# Side-chain choices for an antibody against L-dopachrome isomerase

The target is L-dopachrome isomerase from Lentisphaerota. Its site spans helices and loops, with charged and aromatic side chains. The binder is an antibody Fv with heavy (HC) and light (LC) chains, and numbering runs sequentially along each chain.

Target: MPLVKVETSVSCDAALKEKIIKALSRICAEETGKPERYVAVVFENDAMISFGGELCSGAWVEVRGIGGLDGKVNQKISHAVCTLLNKELGIATSNIYINFTNVAASDWGCNGTTFG

Starting antibody: VH: EVQLLESGGGLVQPGGSLRLSCAASGFLFIPFDMSWVRQAPGKGLEWVSSIFFIRGSTYYADSVKGRFTISRDNSKNTLYLQMNSLRAEDTAVYYCARGAGFTGNSPDNGPVWGQGTTVTVSS VL: QAVLTQPASLSASPGASASLTCTLRSGINVGKNNIYWYQQKPGSPPQYLLRYHTDSNKQQGSGVPSRFSGSKDASANAGILLISGLQSEDEADYYCMIDHNNRDVFGGGTKLTVL

In silico complex, binder last:
Amino acid sequence: MPLVKVETSVSCDAALKEKIIKALSRICAEETGKPERYVAVVFENDAMISFGGELCSGAWVEVRGIGGLDGKVNQKISHAVCTLLNKELGIATSNIYINFTNVAASDWGCNGTTFG
Amino acid sequence: EVQLLESGGGLVQPGGSLRLSCAASGFLFIPFDMSWVRQAPGKGLEWVSSIFFIRGSTYYADSVKGRFTISRDNSKNTLYLQMNSLRAEDTAVYYCARGAGFTGNSPDNGPVWGQGTTVTVSS
Amino acid sequence: QAVLTQPASLSASPGASASLTCTLRSGINVGKNNIYWYQQKPGSPPQYLLRYHTDSNKQQGSGVPSRFSGSKDASANAGILLISGLQSEDEADYYCMIDHNNRDVFGGGTKLTVL
């Protein structure tokens, strides 16, 4: 049950968004070792983002999962996500913030039930 | 305790049909992927079909596509395999299997197998 | 071209170690796949032993002794099941499995003889 949610200030057309969504989904599956069919990705563009009190070209990323997010995995995801967003969106990696959250199975709902 | 209990096996003629059932208990059924795996006498394990929790997507081995249908009834905690147009090569023990849970490394969420039900297809 | 290849048989002495290999077909990277291992004794269903992805992302099956462990050999593109301190009850068939394109793909199995 991994989720990757991205909010970026960069304007993106549908083709670019689809490319990035597919890449984020693969990165998450590979680094967490979870089947990609369980990975959800949400991508939102045209956000207003400030870092250090200044408006910037940037991205805010949330990575959530029912387990499997530890320090080594998180570092690999951070590297892969920052590399992707820099390459595809031109965002300086210093303007990409990523938050990692482990979620209890009982706190993750789907199809009218929870995983725990 | 986690249990998977298969039923519905038997002797059937080629071209016949059988419906296998797998009753699940001791765990929250809905959020698990479920599979059928078979083993012919003296042979190895062969995956037959899976039904996923997400969107109920189904997948089949090439050897059974168009003849077998996997389904689940979440209100009864039961997995099914409808087997049509049976052939001699479908003779096997059929195992119901729960996939690894969605929770990564959590104890208790590893794969689980039933005891199997025997299907014999012969004239 | 089988997706997973296992040697048909392996023999080892009690107290020794056995290294069972599961080689992935060219084009499927062992480093990107969870390798699942199952034990099957005659007349019994398969039993889950363990899953290995990385040293920080692995799972021992419930009640499975720590002498069973998983690893990978990247140069051989293979998953490895190591059984140390072999006991007579370890004599069984051993299967590897991966989730490949939403299909569970099993190896052909290795018959381990302890003698």
């Amino acid at each position: 049950m991994p989720l990757v949610k991205v909010e970026t200030s960069v304007s993106c057309d549908a083709a670019l968004k689809e490319k990035i969504i597919k890449a984020l989904s693969r990165i998450c599956a590979e680094e967490t070792g979870k089947p990609e069919r369980y990975v959800a990705v949400v991508f939102e563009n045209d956000a207003m983002i400030s870092f250090g009190g200044e408006l910037c070209s940037g991205a805010w990323v949330e990575v959530r999962g029912i387990g499997g997010l530890d320090g080594k995995v998180n570092q690999k995801i951070s590297h892969a996500v920052c590399t992707l967003l820099n390459k595809e969106l031109g965002i300086a990696t210093s303007n990409i913030y990523i938050n990692f959250t482990n979620v209890a199975a009982s706190d993750w709902g789907c199809n009218g039930t929870t995983f725990g | 305790e986690v249990q998977l209990l298969e039923s519905g096996g038997g002797l059937v003629q080629p071209g016949g049909s059988l419906r296998l059932s797998c009753a699940a208990s001791g765990f929250l059924f809905i959020p698990f992927d479920m599979s059928w795996v078979r083993q012919a006498p003296g042979k190895g394990l062969e995956w037959v079909s899976s039904i996923f929790f997400i969107r109920g997507s189904t997948y089949y081995a090439d050897s059974v596509k168009g003849r077998f249908t996997i389904s689940r009834d979440n209100s009864k905690n039961t997995l099914y395999l409808q087997m049509n147009s049976l052939r001699a090569e479908d003779t096997a023990v059929y195992y119901c299997a729960r996939g690894a849970g969605f929770t990564g490394n959590s104890p208790d969420n590893g794969p689980v197998w039933g005891q199997g039900t025997t299907v014999t297809v012969s004239s | 071209q089988a997706v997973l290849t296992q040697p048909a048989s392996l023999s080892a002495s009690p107290g020794a170690s056995a290294s069972l290999t599961c080689t992935l077909r060219s084009g499927i990277n062992v480093g990107k796949n969870n390798i699942y291992w199952y034990q099957q004794k005659p007349g019994s269903p398969p039993q889950y032993l363990l899953r290995y992805h990385t040293d920080s992302n692995k799972q021992q099956g419930s009640g499975v002794p720590s002498r069973f462990s998983g690893s990978k050999d990247a140069s051989a593109n293979a998953g490895i099941l190591l059984i140390s301190g072999l006991q007579s009850e370890d004599e069984a068939d051993y299967y590897c499995m991966i989730d490949h394109n939403n299909r569970d793909v099993f190896g052909g199995g290795t018959k381990l003889t302890v003698l």

All structures and outcomes here are computed predictions, untested by experiment. Each variant is compared with the incumbent, the best design so far.

## Histidine in place of HC Phe53

Q: HC Phe53 rests against target Cys110, Asn111 and Phe115. With histidine here, does predicted binding go down?

A: No, it stays about level, and phenylalanine is retained. Histidine touches target Tyr38, Cys110 and Phe115, suggesting that another flat ring can serve.

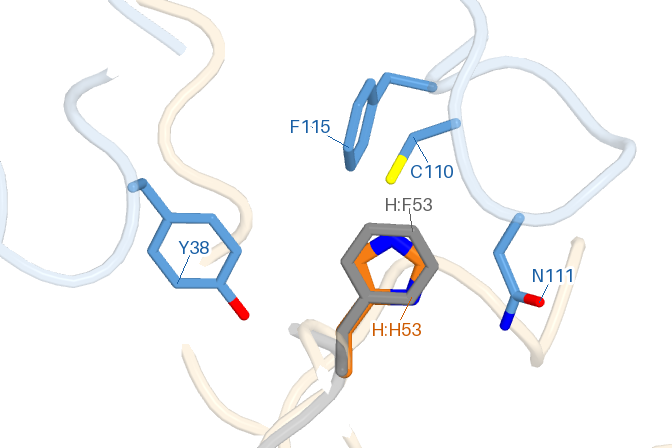
Histidine in place of HC Phe53, with the old side chain gray, the new one orange, and target Tyr38, Cys110, Asn111 and Phe115 blue. Dashes in these pictures mark polar contacts in a single prediction; only those that persist from model to model count as bonds in the text.

## Tryptophan in place of HC Thr103

Q: HC Thr103 touches target Ile66 and Ala105. What happens to modelled binding with tryptophan?

A: It is roughly unchanged, so threonine stays. Tryptophan adds contacts with target Met1 and Phe115, including a backbone hydrogen bond to the latter. HC Phe102 loses target Tyr38, perhaps offsetting the gain.

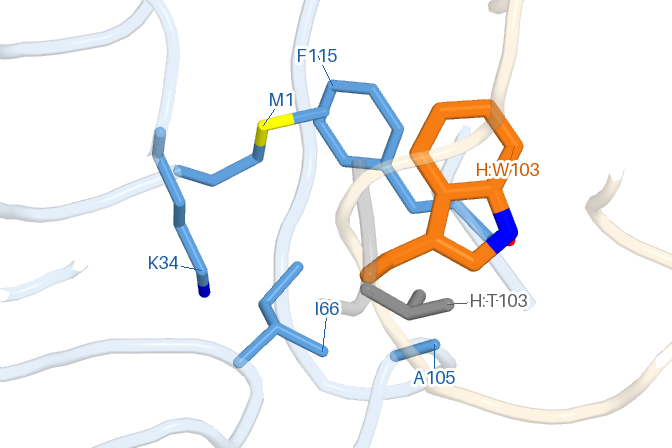
Tryptophan in place of HC Thr103, with target Met1, Ile66, Ala105 and Phe115.

## Tryptophan in place of HC Pro31, aspartate in place of HC Phe52

Q: HC Pro31 meets target Phe115, and HC Phe52 lies against target Arg37. Is predicted binding diminished in this double variant?

A: Yes, diminished, and neither substitution is kept. Neither new residue can be placed reliably, so contacts cannot explain the result or apportion blame.

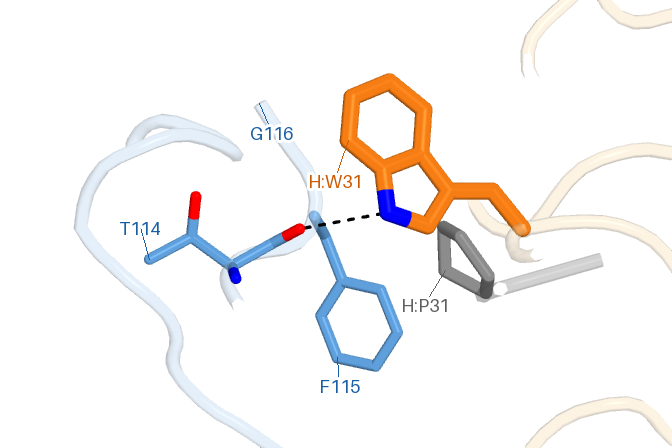
Tryptophan in place of HC Pro31, with target Thr114, Phe115 and Gly116.

## Isoleucine in place of HC Asp33, glutamine in place of HC Thr103

Q: HC Asp33 forms a salt bridge with target Arg37 and both touches and hydrogen-bonds to target Tyr38. HC Thr103 meets target Ile66 and Ala105. Do these substitutions compromise predicted binding?

A: Yes, severely, and the incumbent stands. The new residues' placement is uncertain. Losing the salt bridge is a plausible cause, but this variant cannot separate the two substitutions.

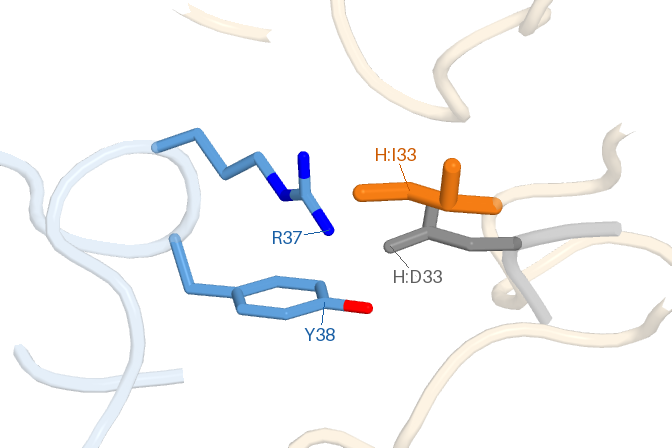
Isoleucine in place of HC Asp33, with target Arg37 and Tyr38.

## Leucine in place of HC Pro31, tyrosine in place of HC Phe102

Q: HC Pro31 touches target Phe115, while HC Phe102 meets target Tyr38 and makes a backbone hydrogen bond to target Lys34. Is this variant a weaker or stronger partner?

A: Stronger, by prediction, and both substitutions carry forward. Leucine covers target Thr113 and Phe115. Tyrosine meets target Met1 and Tyr38 without the Lys34 bond, and HC Phe53 loses target Cys110. Broader packing by the new residues may outweigh these losses, though neither can be credited alone.

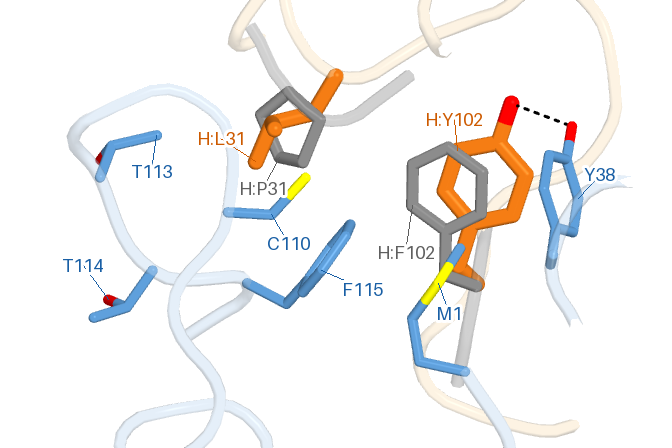
Leucine in place of HC Pro31 and tyrosine in place of HC Phe102, with target Met1, Tyr38, Thr113 and Phe115.

## Leucine in place of HC Gly101

Q: HC Gly101 has no lasting contact with the target. Any predicted binding penalty from leucine?

A: None; it is a bonus, and this variant becomes the incumbent. Leucine reaches target Phe115, probably burying more of its nonpolar ring. HC Leu31 and Phe53 both gain target Cys110, and the backbone bond from HC Tyr102 to target Lys34 forms. Meanwhile, HC Tyr102 loses target Met1 and HC Thr103 loses target Ala105.

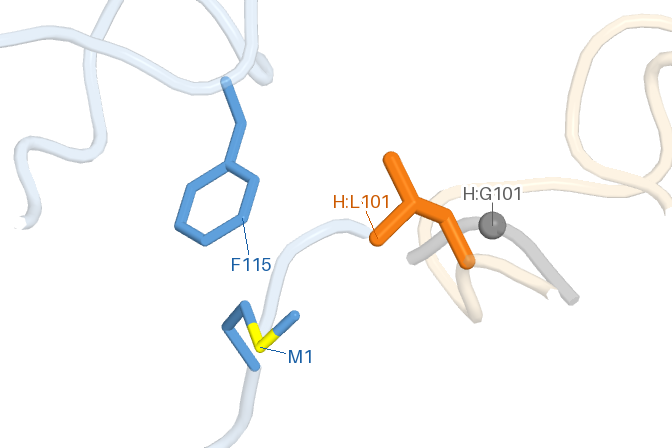
Leucine in place of HC Gly101, with target Met1 and Phe115.

## Arginine in place of LC Ser56

Q: LC Ser56 only grazes target Asp70. With arginine here, does computed binding go down?

A: No, it stays about level, and serine remains. Arginine lies against target Asp70 and forms a salt bridge, whose benefit may be spent on shedding water and restraining a flexible side chain.

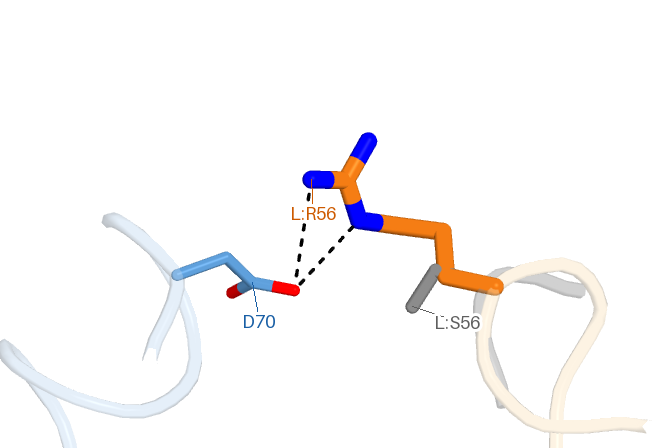
Arginine in place of LC Ser56, with target Asp70.

## Arginine in place of HC Ile54

Q: HC Ile54 sits against target Tyr38. What happens to binding if we go with arginine?

A: It is predicted to weaken, so isoleucine stays. Arginine hydrogen-bonds to the backbone of target Arg37 but leaves Tyr38, and HC Phe53 loses target Phe115. The polar bond seems a poor exchange for nonpolar packing.

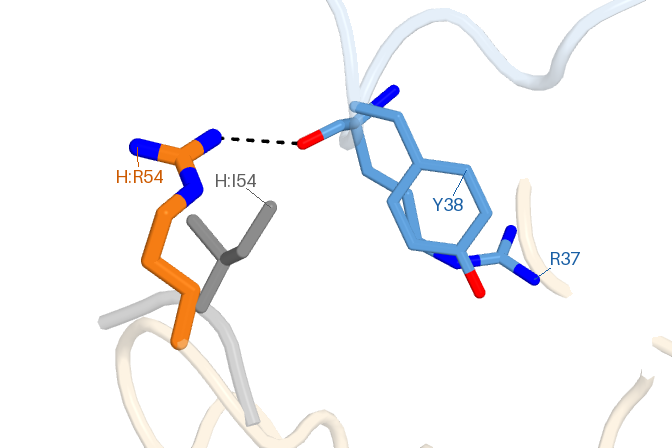
Arginine in place of HC Ile54, with target Arg37 and Tyr38.

## Lysine in place of LC Asn102

Q: LC Asn102 hydrogen-bonds to target Arg37. Is modelled binding diminished in the lysine variant?

A: Yes, diminished, and asparagine is kept. Lysine finds no stable contact. Its charged amine cannot accept a hydrogen bond from arginine and is probably repelled.

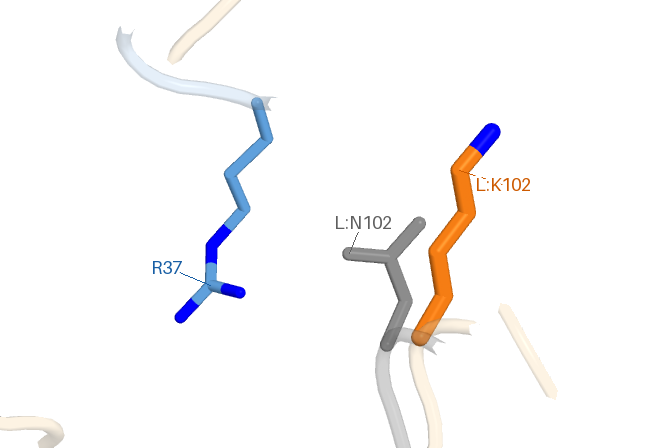
Lysine in place of LC Asn102, with target Arg37.

## Glycine in place of HC Leu31

Q: HC Leu31 covers target Cys110, Thr113 and Phe115. Does glycine compromise predicted binding relative to the incumbent?

A: Yes, it does, so leucine remains. Glycine holds none of those contacts, HC Leu101 loses target Phe115, and HC Ile30 loses a backbone hydrogen bond to target Asn111. Leucine likely both fills space and steadies its neighbors.

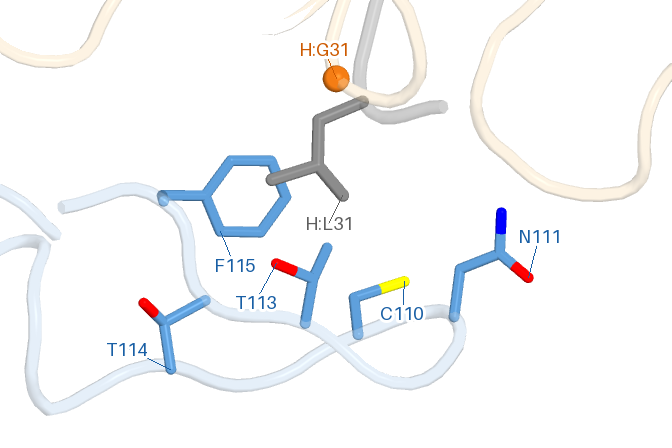
Glycine in place of HC Leu31, with target Cys110, Asn111, Thr113 and Phe115.

## Threonine in place of HC Phe53

Q: HC Phe53 now nestles among target Met1, Tyr38, Cys110 and Phe115. Is the threonine variant a weaker or stronger partner?

A: Weaker, the prediction suggests, and it is set aside. Threonine hydrogen-bonds to target Asn111 but seems too small to replace the ring. HC Leu31 loses target Cys110, while HC Ile30 trades its target Thr113 contact and Asn111 bond for packing against Asn111.

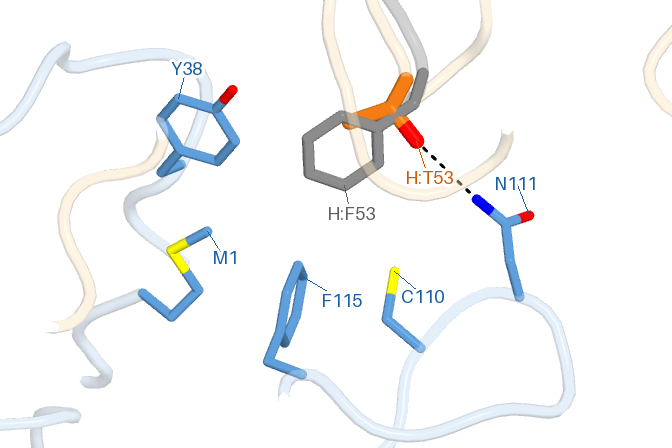
Threonine in place of HC Phe53, with target Met1, Tyr38, Cys110, Asn111 and Phe115.

## Valine in place of HC Tyr102, asparagine in place of LC Ser56

Q: HC Tyr102 lies along target Lys34, Pro35 and Tyr38, with a backbone hydrogen bond to Lys34. LC Ser56 skims target Asp70. Any predicted binding penalty from this pair?

A: Yes, a penalty, and neither is adopted. Valine touches the same residues without the bond, asparagine still only skims target Asp70, and HC Phe53 loses target Cys110. The contacts point toward valine, but its effect is not isolated.

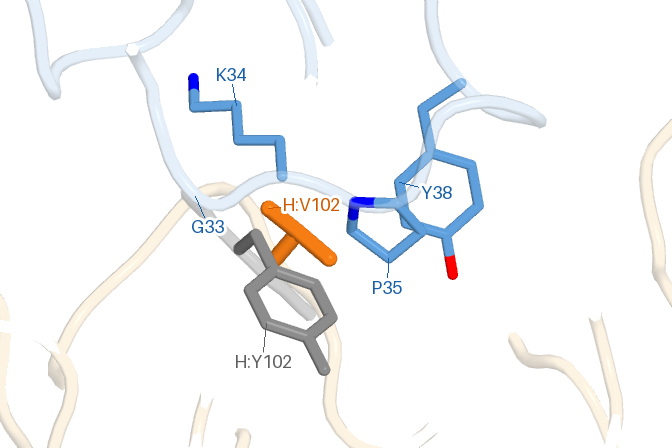
Valine in place of HC Tyr102, with target Lys34, Pro35 and Tyr38.

## Isoleucine in place of HC Asp33

Q: HC Asp33 pairs with the charge of target Arg37 and hydrogen-bonds to target Tyr38. With isoleucine as the only substitution, does predicted binding go down?

A: Yes, sharply, so aspartate stays. Isoleucine touches both residues but bonds to neither. HC Ile54 loses target Tyr38, and LC Asn102 loses target Arg37. A new salt bridge from LC Asp104 to target Arg37 and a backbone bond from HC Ala100 to target Tyr38 do not compensate, suggesting that the carboxylate's exact location matters.

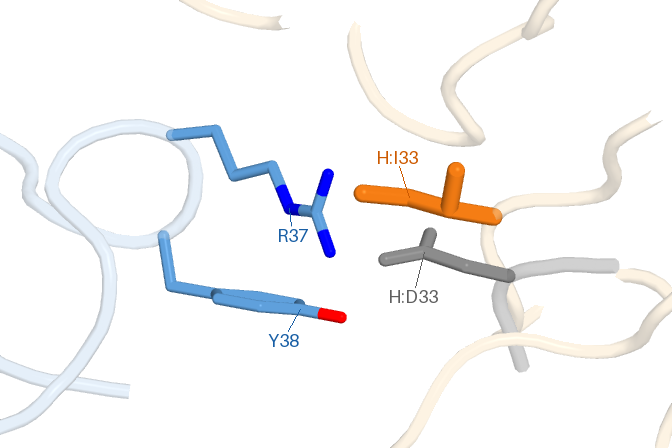
Isoleucine in place of HC Asp33, with target Arg37 and Tyr38.

## Tyrosine in place of LC His53

Q: In the incumbent, LC His53 leans on target Gly33. What happens to modelled binding with tyrosine?

A: It improves, and this variant becomes the incumbent. Tyrosine keeps that contact and hydrogen-bonds to the backbone of target Glu30, as histidine does in the starting design. Its longer reach may make the bond easier to hold.

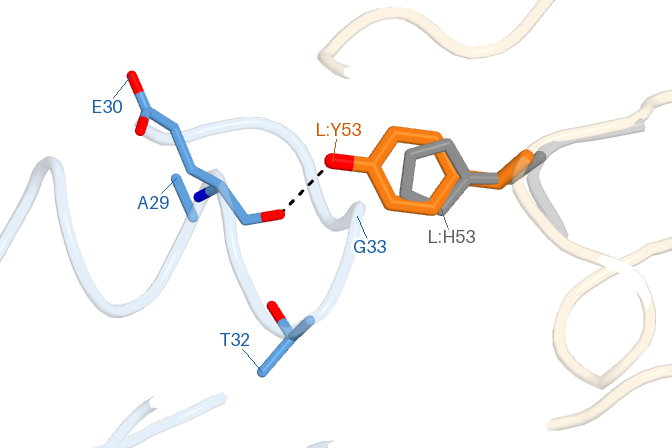
Tyrosine in place of LC His53, with target Glu30 and Gly33.

## Tyrosine in place of LC Asp99

Q: LC Asp99 forms a salt bridge with target Arg37. Is predicted binding diminished in the tyrosine variant?

A: Yes, diminished, and aspartate is retained. Tyrosine merely rests against target Arg37, which also loses its bond to LC Asn102. Packing apparently cannot replace charge pairing here.

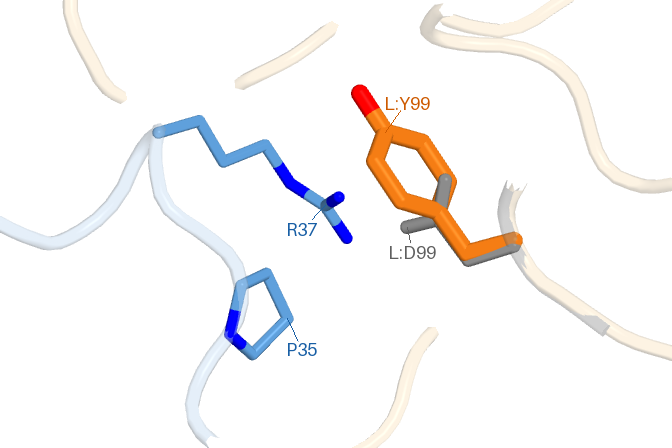
Tyrosine in place of LC Asp99, with target Pro35 and Arg37.

## Valine in place of LC Ser56

Q: LC Ser56 brushes target Asp70. Does valine compromise computed binding relative to the incumbent?

A: No, it roughly matches it, and serine stays. Valine's contact is just as faint, consistent with a tolerant position at the rim.

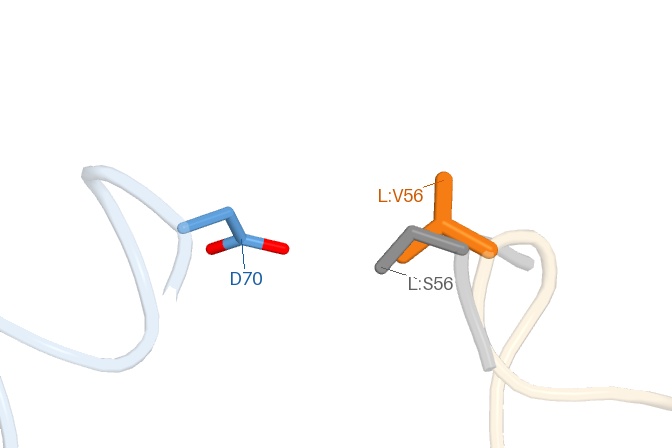
Valine in place of LC Ser56, with target Asp70.

## Lysine in place of HC Phe53

Q: HC Phe53 contacts target Met1, Tyr38, Cys110 and Phe115. Is the lysine variant a weaker or stronger partner?

A: Far weaker, as modelled, so phenylalanine remains. Lysine hydrogen-bonds to target Tyr38 and still touches it and Phe115, but loses Met1 and Cys110. Placing a charge in this largely nonpolar patch is probably costly.

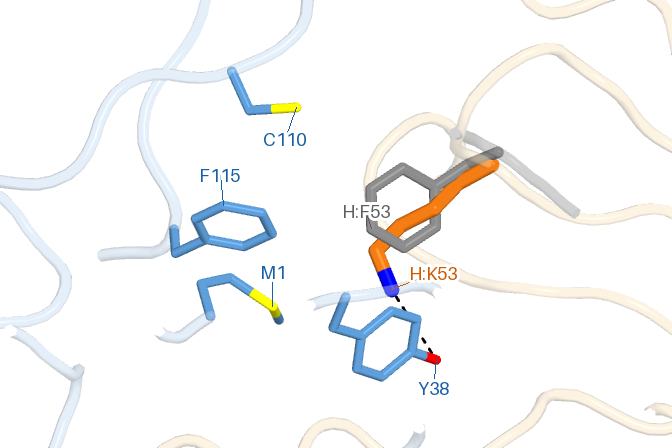
Lysine in place of HC Phe53, with target Met1, Tyr38, Cys110 and Phe115.

## What this target wants from a binder

The best design carries HC Leu31, Leu101 and Tyr102, plus LC Tyr53. It ranks far above the start, and its interface is predicted with confidence.

Final antibody: VH: EVQLLESGGGLVQPGGSLRLSCAASGFLFILFDMSWVRQAPGKGLEWVSSIFFIRGSTYYADSVKGRFTISRDNSKNTLYLQMNSLRAEDTAVYYCARGALYTGNSPDNGPVWGQGTTVTVSS VL: QAVLTQPASLSASPGASASLTCTLRSGINVGKNNIYWYQQKPGSPPQYLLRYYTDSNKQQGSGVPSRFSGSKDASANAGILLISGLQSEDEADYYCMIDHNNRDVFGGGTKLTVL

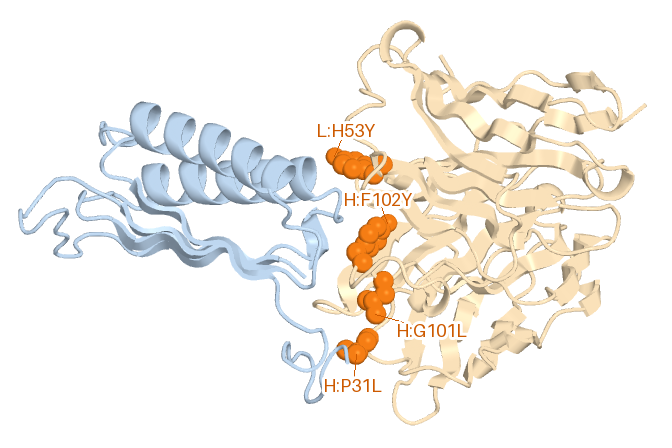
The final complex, with the target pale blue, the binder pale orange and side chains that differ from the start as orange spheres.

The predictions favor acidic and hydrogen-bonding partners around target Arg37: HC Asp33 above all, with LC Asp99 and Asn102. Around target Tyr38 and Phe115, they favor a flat ring at HC 53 and aliphatic side chains at HC 31, 54 and 101. Tyrosine suits LC 53, where it reaches the target backbone. An aromatic residue also seems to suit HC 102, though that evidence comes only from paired substitutions.

The predictions disfavor removing either aspartate, introducing positive charge at HC 53, HC 54 or LC 102, and cutting HC 31 or 53 down to a small residue. Extra contacts at HC 103 or LC 56 bring no clear predicted gain.